Biochemist: The target is a DUF2533 domain-containing protein from Bacillus sp. V5-8f.

Target sequence: MSVHKDLIKHANKQHRTYKQFEALDEQRERYIDEAVSLCQQDKPFTTDKINEVTDKINLLATLRVVPSRKHVTPEMIKEYVNKFSSK

Starting nanobody, numbered sequentially: QVQLVESGGGLVQPGGSLRLSCAASGFISRYAIMYWVRQAPGKGPEWLSHMNIINGIKKYTDSVKGRFTISRDNAKNTLYLQMNSLKPDDTAVYYCVADLTFKTDTDYWGQGTQVTVSS

Predicted complex (target, then binder):
């Protein structure tokens, strides 16, 4: 009985952690969208907001339930945009 | 975790055509870049083509330009390589590769599908 309660409690915590990750990962994608858009318009941009969310994800990833994310540099944004520019 | 499964390989005569498929499952970033890579016997891997998932921009190596076409069915999450005017030199194992760009440093590879062009 105690072992089954512990398994259910553990499974519920993993589910909540994954939901937190999904929300953070979606927000991270939105900040990447902003940086890519600014870069495409040849406007100044930073990756600070992306990496603030990345740090939150990686703290959550220490629980080994969700994947980590790499930090994004402005050069990575520029390389992405240049590789697939219409010109 | 991403899984890629290639299919559509086989034996074909010179001048023939094949369409390779790559079914993707798992989490794919909208910024992912999908690749076709081949490895011929006794040679290293050769990049053939890639496609940006969001904007659909495609690139080809010179040796396949005009003969091979990369495409994607967004609804089926499937990447294709249409191969026309096949030559014996096209004999290789063909791999689908996903680069998740801003998410991880790890590229995801399928198991490969054999293409043999012979009389």
């Amino acid at each position: 009985m105690s072992v089954h309660k512990d398994l259910i409690k553990h499974a519920n915590k993993q589910h909540r952690t994954y939901k937190q990750f999904e929300a953070l990962d979606e927000q991270r994608e939105r900040y990447i969208d902003e940086a890519v858009s600014l870069c495409q318009q040849d406007k100044p941009f930073t990756t600070d907001k992306i990496n603030e969310v990345t740090d939150k994800i990686n703290l959550l990833a220490t629980l080994r339930v969700v994947p980590s994310r790499k930090h994004v540099t402005p050069e990575m944004i520029k390389e992405y945009v240049n590789k697939f520019s219409s010109k | 975790q991403v899984q890629l499964v290639e299919s559509g390989g086989g034996l074909v005569q010179p001048g023939g055509s094949l369409r390779l498929s790559c079914a993707a499952s798992g989490f794919i970033s909208r910024y992912a870049i999908m690749y076709w890579v081949r490895q011929a016997p006794g040679k290293g891997p050769e990049w053939l083509s890639h496609m940006n998932i969001i904007n659909g921009i495609k690139k080809y190596t010179d040796s396949v330009k005009g003969r091979f076409t990369i495409s994607r069915d967004n609804a089926k999450n499937t990447l294709y390589l249409q191969m026309n005017s096949l030559k014996p030199d096209d004999t290789a194992v063909y791999y689908c590769v996903a680069d998740l760009t801003f998410k991880t440093d790890t590229d995801y590879w399928g198991q490969g599908t054999q293409v043999t062009v012979s009389s």

Structural biologist: Every structure here, and every gain, loss or tie in binding, is computed rather than measured.

Biochemist: Should I prioritize Tyr31Ile/Ile57Met when choosing which binders to make?

Structural biologist: No, predicted binding falls sharply. In CDR1, the binder's Tyr31 lies against target Ile32, Asp33, Val36 and Tyr80 and hydrogen-bonds to Asp33. In CDR2, Ile57 touches target Phe84. Isoleucine lacks tyrosine's ring and hydroxyl, which may matter, but this design cannot be placed reliably, so its contacts are unknown.

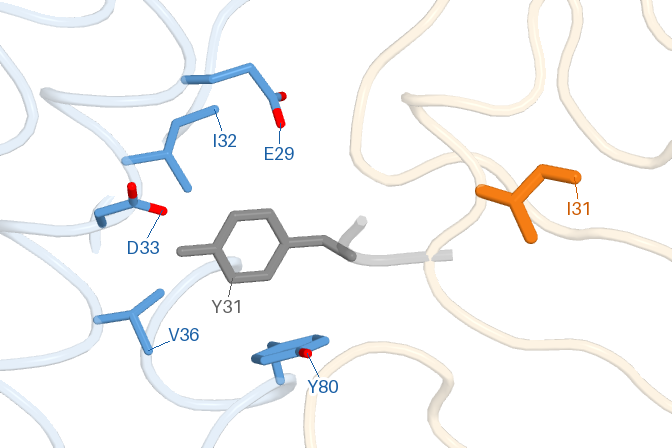
Tyr31Ile overlaid on the earlier pose near target Ile32, Asp33 and Tyr80, with the old side chain gray, the new orange and target residues blue. Throughout, dashed lines are the polar contacts of just the one model drawn; the text goes by what most predictions agree on, which may be fewer bonds.

Biochemist: Would Tyr31His/Thr101Val bind better or worse than the starting design?

Structural biologist: Better, by prediction, so it becomes the current lead. His31 gives up target Val36 but hydrogen-bonds to Asp33 and Tyr80. In CDR3, Val101 keeps the backbone hydrogen bond to target Lys70 and adds packing against Tyr80, whose ring may prefer a methyl to threonine's hydroxyl. Either mutation could be responsible.

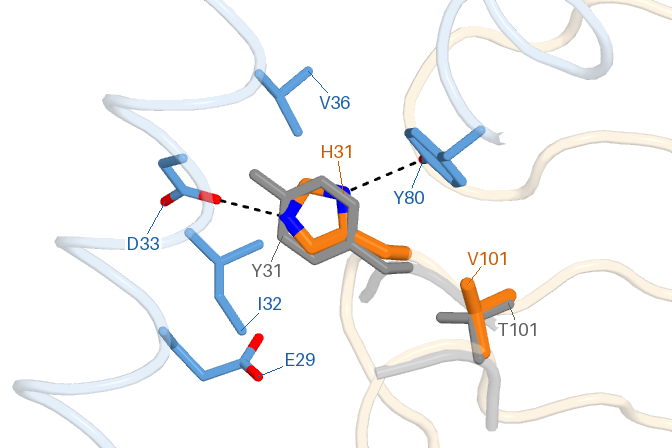
Tyr31His/Thr101Val with target Ile32, Asp33 and Tyr80.

Biochemist: Is binding enhanced by adding Lys103Gln/Asp107Pro?

Structural biologist: Yes, predicted binding is enhanced, and both CDR3 mutations join the current lead. Lys103 forms salt bridges with target Asp25 and Glu29 but sits near the positive Arg69. Neutral Gln103 gives up those bridges and hydrogen-bonds to that arginine, plausibly relieving repulsion. Position 107 makes no lasting contact either way, though proline could influence the loop's shape.

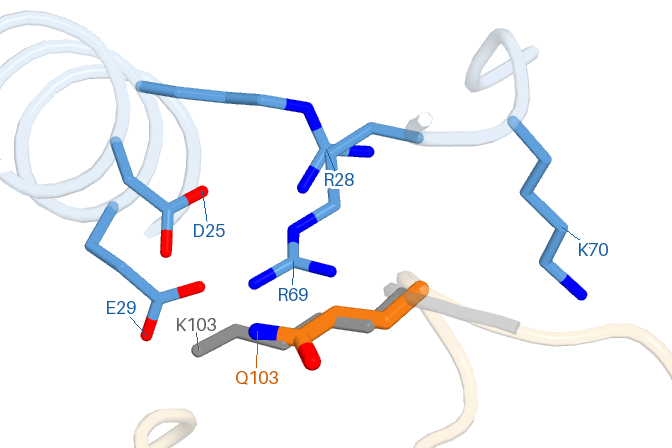
Lys103Gln with target Asp25, Glu29 and Arg69.

Biochemist: Should I prioritize His31Phe/Ile33His?

Structural biologist: No, modelled binding drops steeply. Phe31 still packs against the target but cannot keep histidine's hydrogen bond to Asp33. At binder position 33, also in CDR1, histidine retains target Phe84 and adds Tyr80. The lost bond, or a polar group against those rings, might explain the drop.

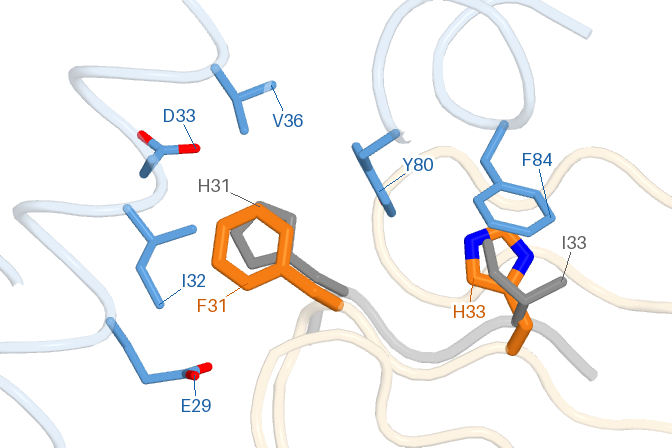
His31Phe/Ile33His with target Asp33, Tyr80 and Phe84.

Biochemist: Would His31Thr/Ile33Tyr bind better or worse than the current lead?

Structural biologist: Far worse, in the prediction. The shorter Thr31 reaches target Tyr80 but loses Ile32 and Asp33. The binder's Tyr33 spreads across target Tyr80, Lys83 and Phe84, but that broader contact apparently fails to compensate, or is itself unfavorable.

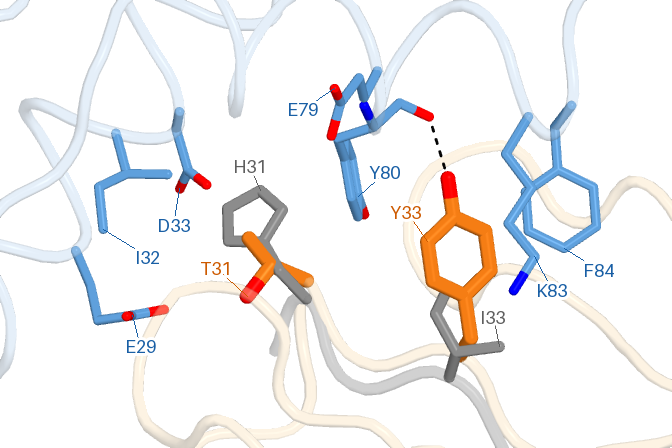
His31Thr/Ile33Tyr with target Asp33, Tyr80, Lys83 and Phe84.

Biochemist: Does His31Arg/Ile57Arg enhance binding?

Structural biologist: No, computed binding is diminished. Arg31 makes salt bridges with target Glu29 and Asp33, but the neighboring binder Arg30 loses its bridge to Glu26. Arg57 only grazes the target's tail, where isoleucine rests on Ser85 and Ser86. Those losses may outweigh the new charge pairing.

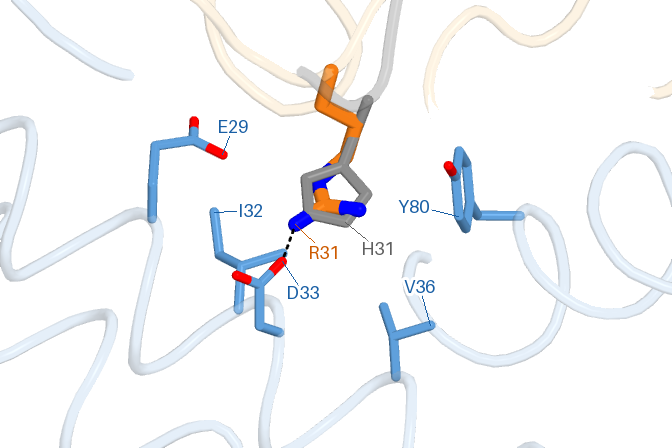
His31Arg with target Glu29, Asp33 and Tyr80.

Biochemist: Does His31Glu/Phe102Pro deserve priority?

Structural biologist: No, predicted binding falls a long way, and no dependable pose emerges. In the current lead, CDR3's Phe102 nestles among target Ile32, Val72, Met76, Ile77 and Tyr80, with its backbone bonded to Arg28. Proline probably cannot fill that hydrophobic site, while Glu31 would bring negative charge toward target Asp33.

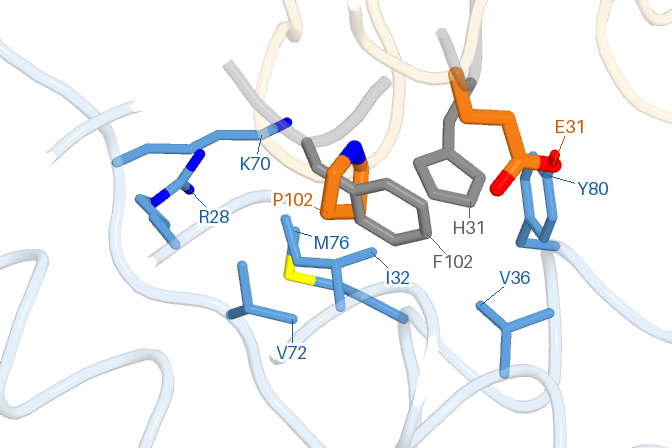
His31Glu/Phe102Pro overlaid on the earlier pose near target Ile32, Val72, Met76 and Tyr80.

Biochemist: Would Lys59Tyr/Gln103Tyr bind better or worse?

Structural biologist: Worse than the current lead, by prediction. In CDR2, Lys59 hydrogen-bonds to the target backbone at Lys83 and Ser86; tyrosine bonds at Phe84 and Ser85 instead and loses contact with Lys87. Tyr103 trades the hydrogen bond to target Arg69 for one to Glu29. Binder Asn52 and Asn55 also lose their bonds to Phe84's backbone, suggesting the added bulk unsettles the tail.

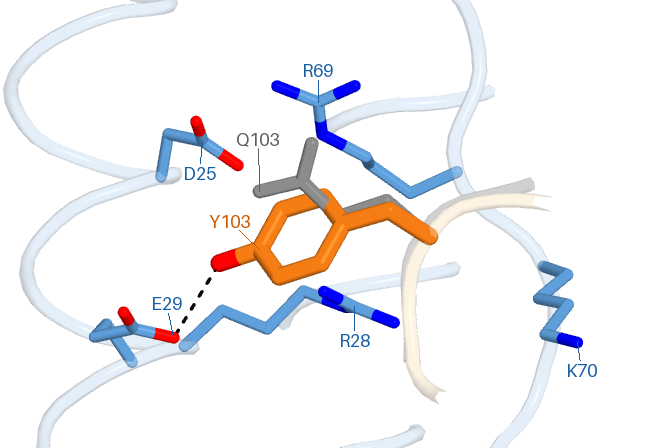
Gln103Tyr with target Glu29 and Arg69.

Biochemist: Is binding enhanced by Asn52Ile/Phe102His?

Structural biologist: No, it is predicted to weaken. In CDR2, Ile52 gives up hydrogen bonds to target Tyr80 and Phe84 and lies against both and Lys83. His102 stays in the hydrophobic site but loses target Met76. A smaller, more polar ring may suit that site less, though the mutations cannot be separated.

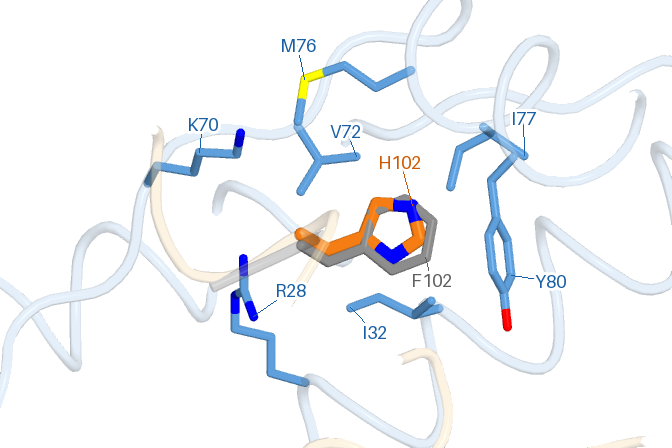
Phe102His with target Ile32, Val72, Met76, Ile77 and Tyr80.

Biochemist: Should I prioritize Asn52Ser/Ile57Tyr?

Structural biologist: There is no particular reason to; expected binding is about the same, and the current lead stays. Ser52 only brushes target Tyr80 and Phe84, losing asparagine's hydrogen bonds, while Tyr57 adds target Phe84 to its Ser85 and Ser86 contacts. The changes may offset each other.

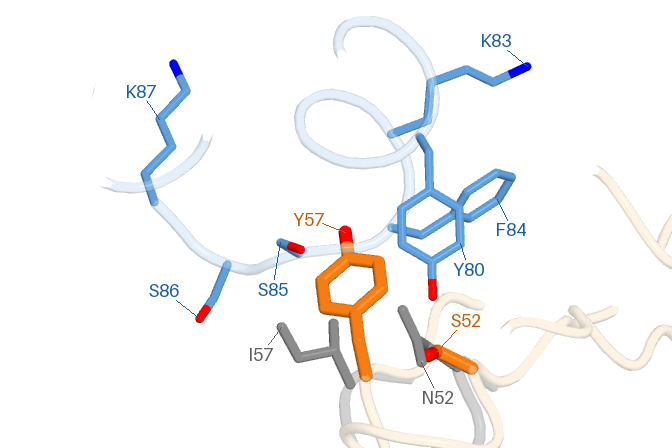
Asn52Ser/Ile57Tyr with target Tyr80, Phe84, Ser85 and Ser86.

Biochemist: Would Ile33Gly/Ile57Leu bind better or worse?

Structural biologist: Worse, as modelled. Glycine removes the side chain resting on target Phe84 and may loosen CDR1. Leu57 picks up target Phe84 and keeps Ser86 but lets go of Ser85. Binder Val101 also loses target Tyr80, so poorer packing is a plausible cause.

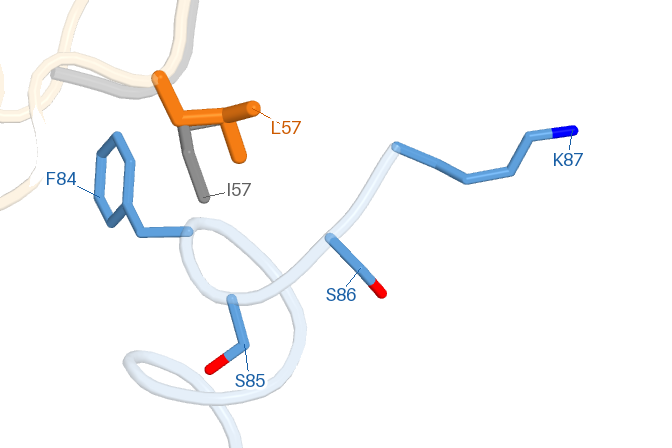
Ile57Leu with target Phe84, Ser85 and Ser86.

Biochemist: Does Asn55Ser/Gln103Trp enhance binding?

Structural biologist: No, predicted binding is diminished. In CDR2, Ser55 preserves the hydrogen bond to target Phe84's backbone and adds contact with Ser85. Trp103, like tyrosine there, hydrogen-bonds to target Glu29 instead of Arg69, and binder Arg30 loses its salt bridge to Asp33. Large rings may fit position 103 poorly, though neither appears alone.

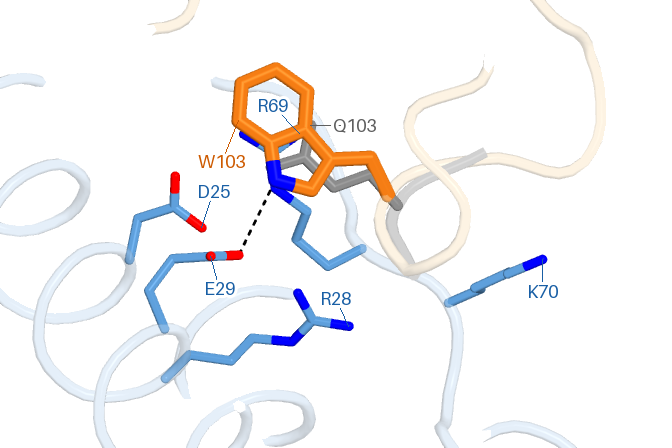
Gln103Trp with target Glu29, Arg69 and Lys70.

Biochemist: Should Arg30Ile/Asn52Arg be a priority?

Structural biologist: No, computed binding falls sharply. In CDR1, Ile30 keeps contact with target Glu29 but forfeits the salt bridges to Glu26 and Asp33. Arg52 still reaches target Tyr80 and Phe84, but binder Asn55 and Ile57 lose contacts with the tail. Lost charge pairing and crowding in CDR2 could both contribute.

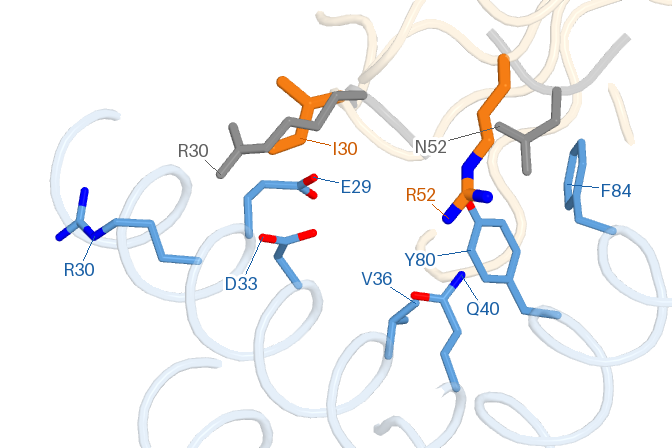
Binder mutations Arg30Ile/Asn52Arg with target Glu29, Asp33, Tyr80 and Phe84.

Biochemist: Would His31Tyr/Phe102Tyr bind better or worse than the current lead?

Structural biologist: Worse, the prediction says. Tyr31 regains target Val36 and still hydrogen-bonds to Asp33, and Tyr102 keeps all of phenylalanine's partners. The contacts don't explain the decline, although burying a hydroxyl in the hydrophobic site could be costly.

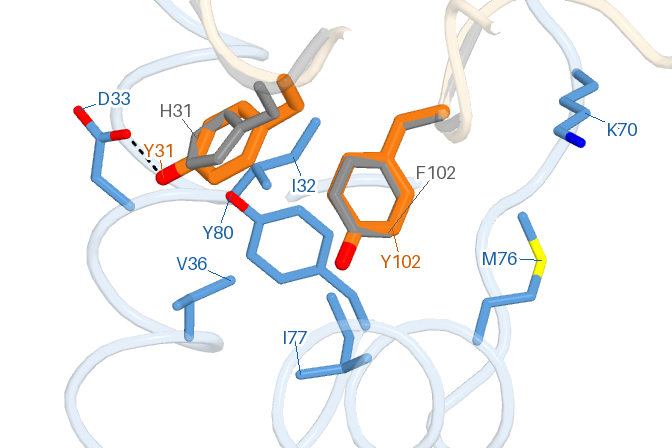
His31Tyr/Phe102Tyr with target Asp33, Val36, Met76 and Tyr80.

Biochemist: Is binding enhanced by Tyr35Phe/Phe102Tyr?

Structural biologist: No, modelled binding is greatly diminished. In CDR1, Tyr35 only skims target Phe84, and Phe35 makes no stable contact. Tyr102 again keeps the same partners. Its presence in both weakened designs casts suspicion on the added hydroxyl, but the contacts don't account for so large a drop.

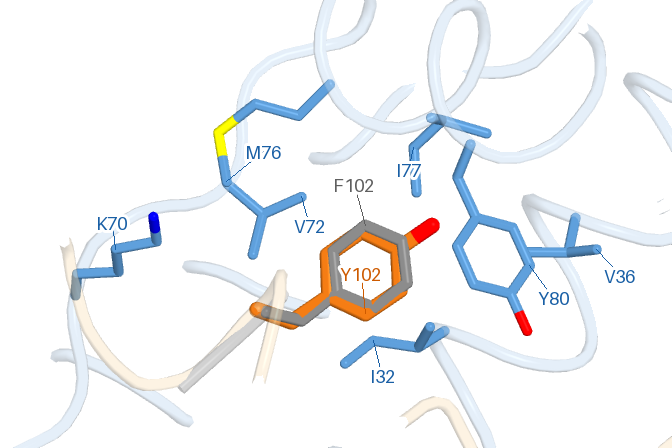
Phe102Tyr with target Ile32, Val72, Met76, Ile77 and Tyr80.

Biochemist: Should I prioritize Asn52Val/Ile57Ala?

Structural biologist: Yes, predicted binding rises, and this becomes the current lead. Val52 exchanges asparagine's hydrogen bonds for packing across target Tyr80, Lys83 and Phe84. Ala57 touches target Phe84 instead of Ser85 and Ser86. Compact nonpolar side chains may together fit this aromatic helix end better.

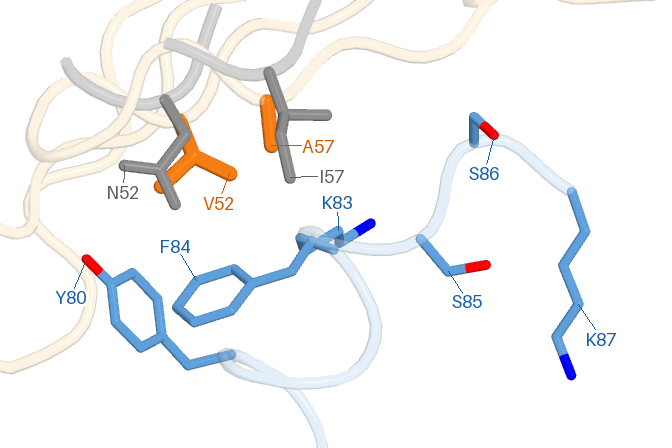
Asn52Val/Ile57Ala with target Tyr80, Lys83 and Phe84.

Biochemist: Would Ile33Leu/Val52Ile bind better or worse than that?

Structural biologist: Worse, by prediction. Leu33 touches target Tyr80 and Lys83, just as Ile33 now does. Ile52 keeps target Lys83 and Phe84 but loses Tyr80, and binder Arg30 and His31 lose hydrogen bonds to target Glu29. Small differences in shape seem to matter here.

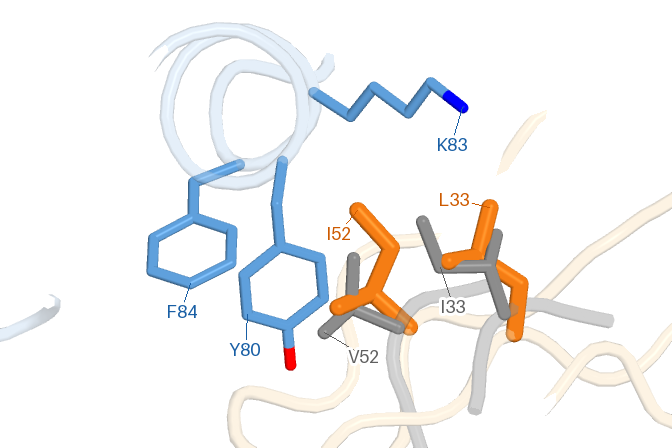
Ile33Leu/Val52Ile with target Tyr80, Lys83 and Phe84.

Biochemist: Which design is best overall?

Structural biologist: The one carrying Tyr31His/Asn52Val/Ile57Ala/Thr101Val/Lys103Gln/Asp107Pro. It is predicted to bind far better than the start, with a confidently modelled interface.

Its sequence: QVQLVESGGGLVQPGGSLRLSCAASGFISRHAIMYWVRQAPGKGPEWLSHMVIINGAKKYTDSVKGRFTISRDNAKNTLYLQMNSLKPDDTAVYYCVADLVFQTDTPYWGQGTQVTVSS

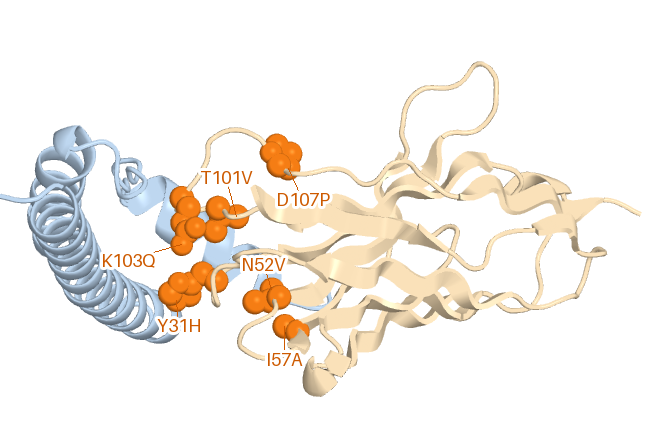
The whole final complex, with the target pale blue, the binder pale orange and side chains that differ from the start as orange spheres.

Biochemist: What does this target want from a binder?

Structural biologist: The predictions favor a nonpolar center with polar edges. Binder Phe102 fills the site formed by target Ile32, Val72, Met76, Ile77 and Tyr80. Modest hydrophobic side chains, the binder's Ile33, Val52, Ala57 and Val101, together cover target Tyr80, Lys83 and Phe84.

Against the target's acidic Glu26, Glu29 and Asp33, they favor a positive Arg30 and a hydrogen-bonding His31. Beside target Arg69, they favor a neutral Gln103. The CDR3 backbone and Asp105 hold target Lys70, while binder His50 and Lys59 hydrogen-bond to the target's backbone near its C-terminus.

The predictions disfavor designs that replace Arg30, His31 or Phe102, even conservatively, swap out Ile33, put large rings at 103, or use isoleucine or arginine at 52. Because the mutations come in pairs, each single-position preference remains an inference.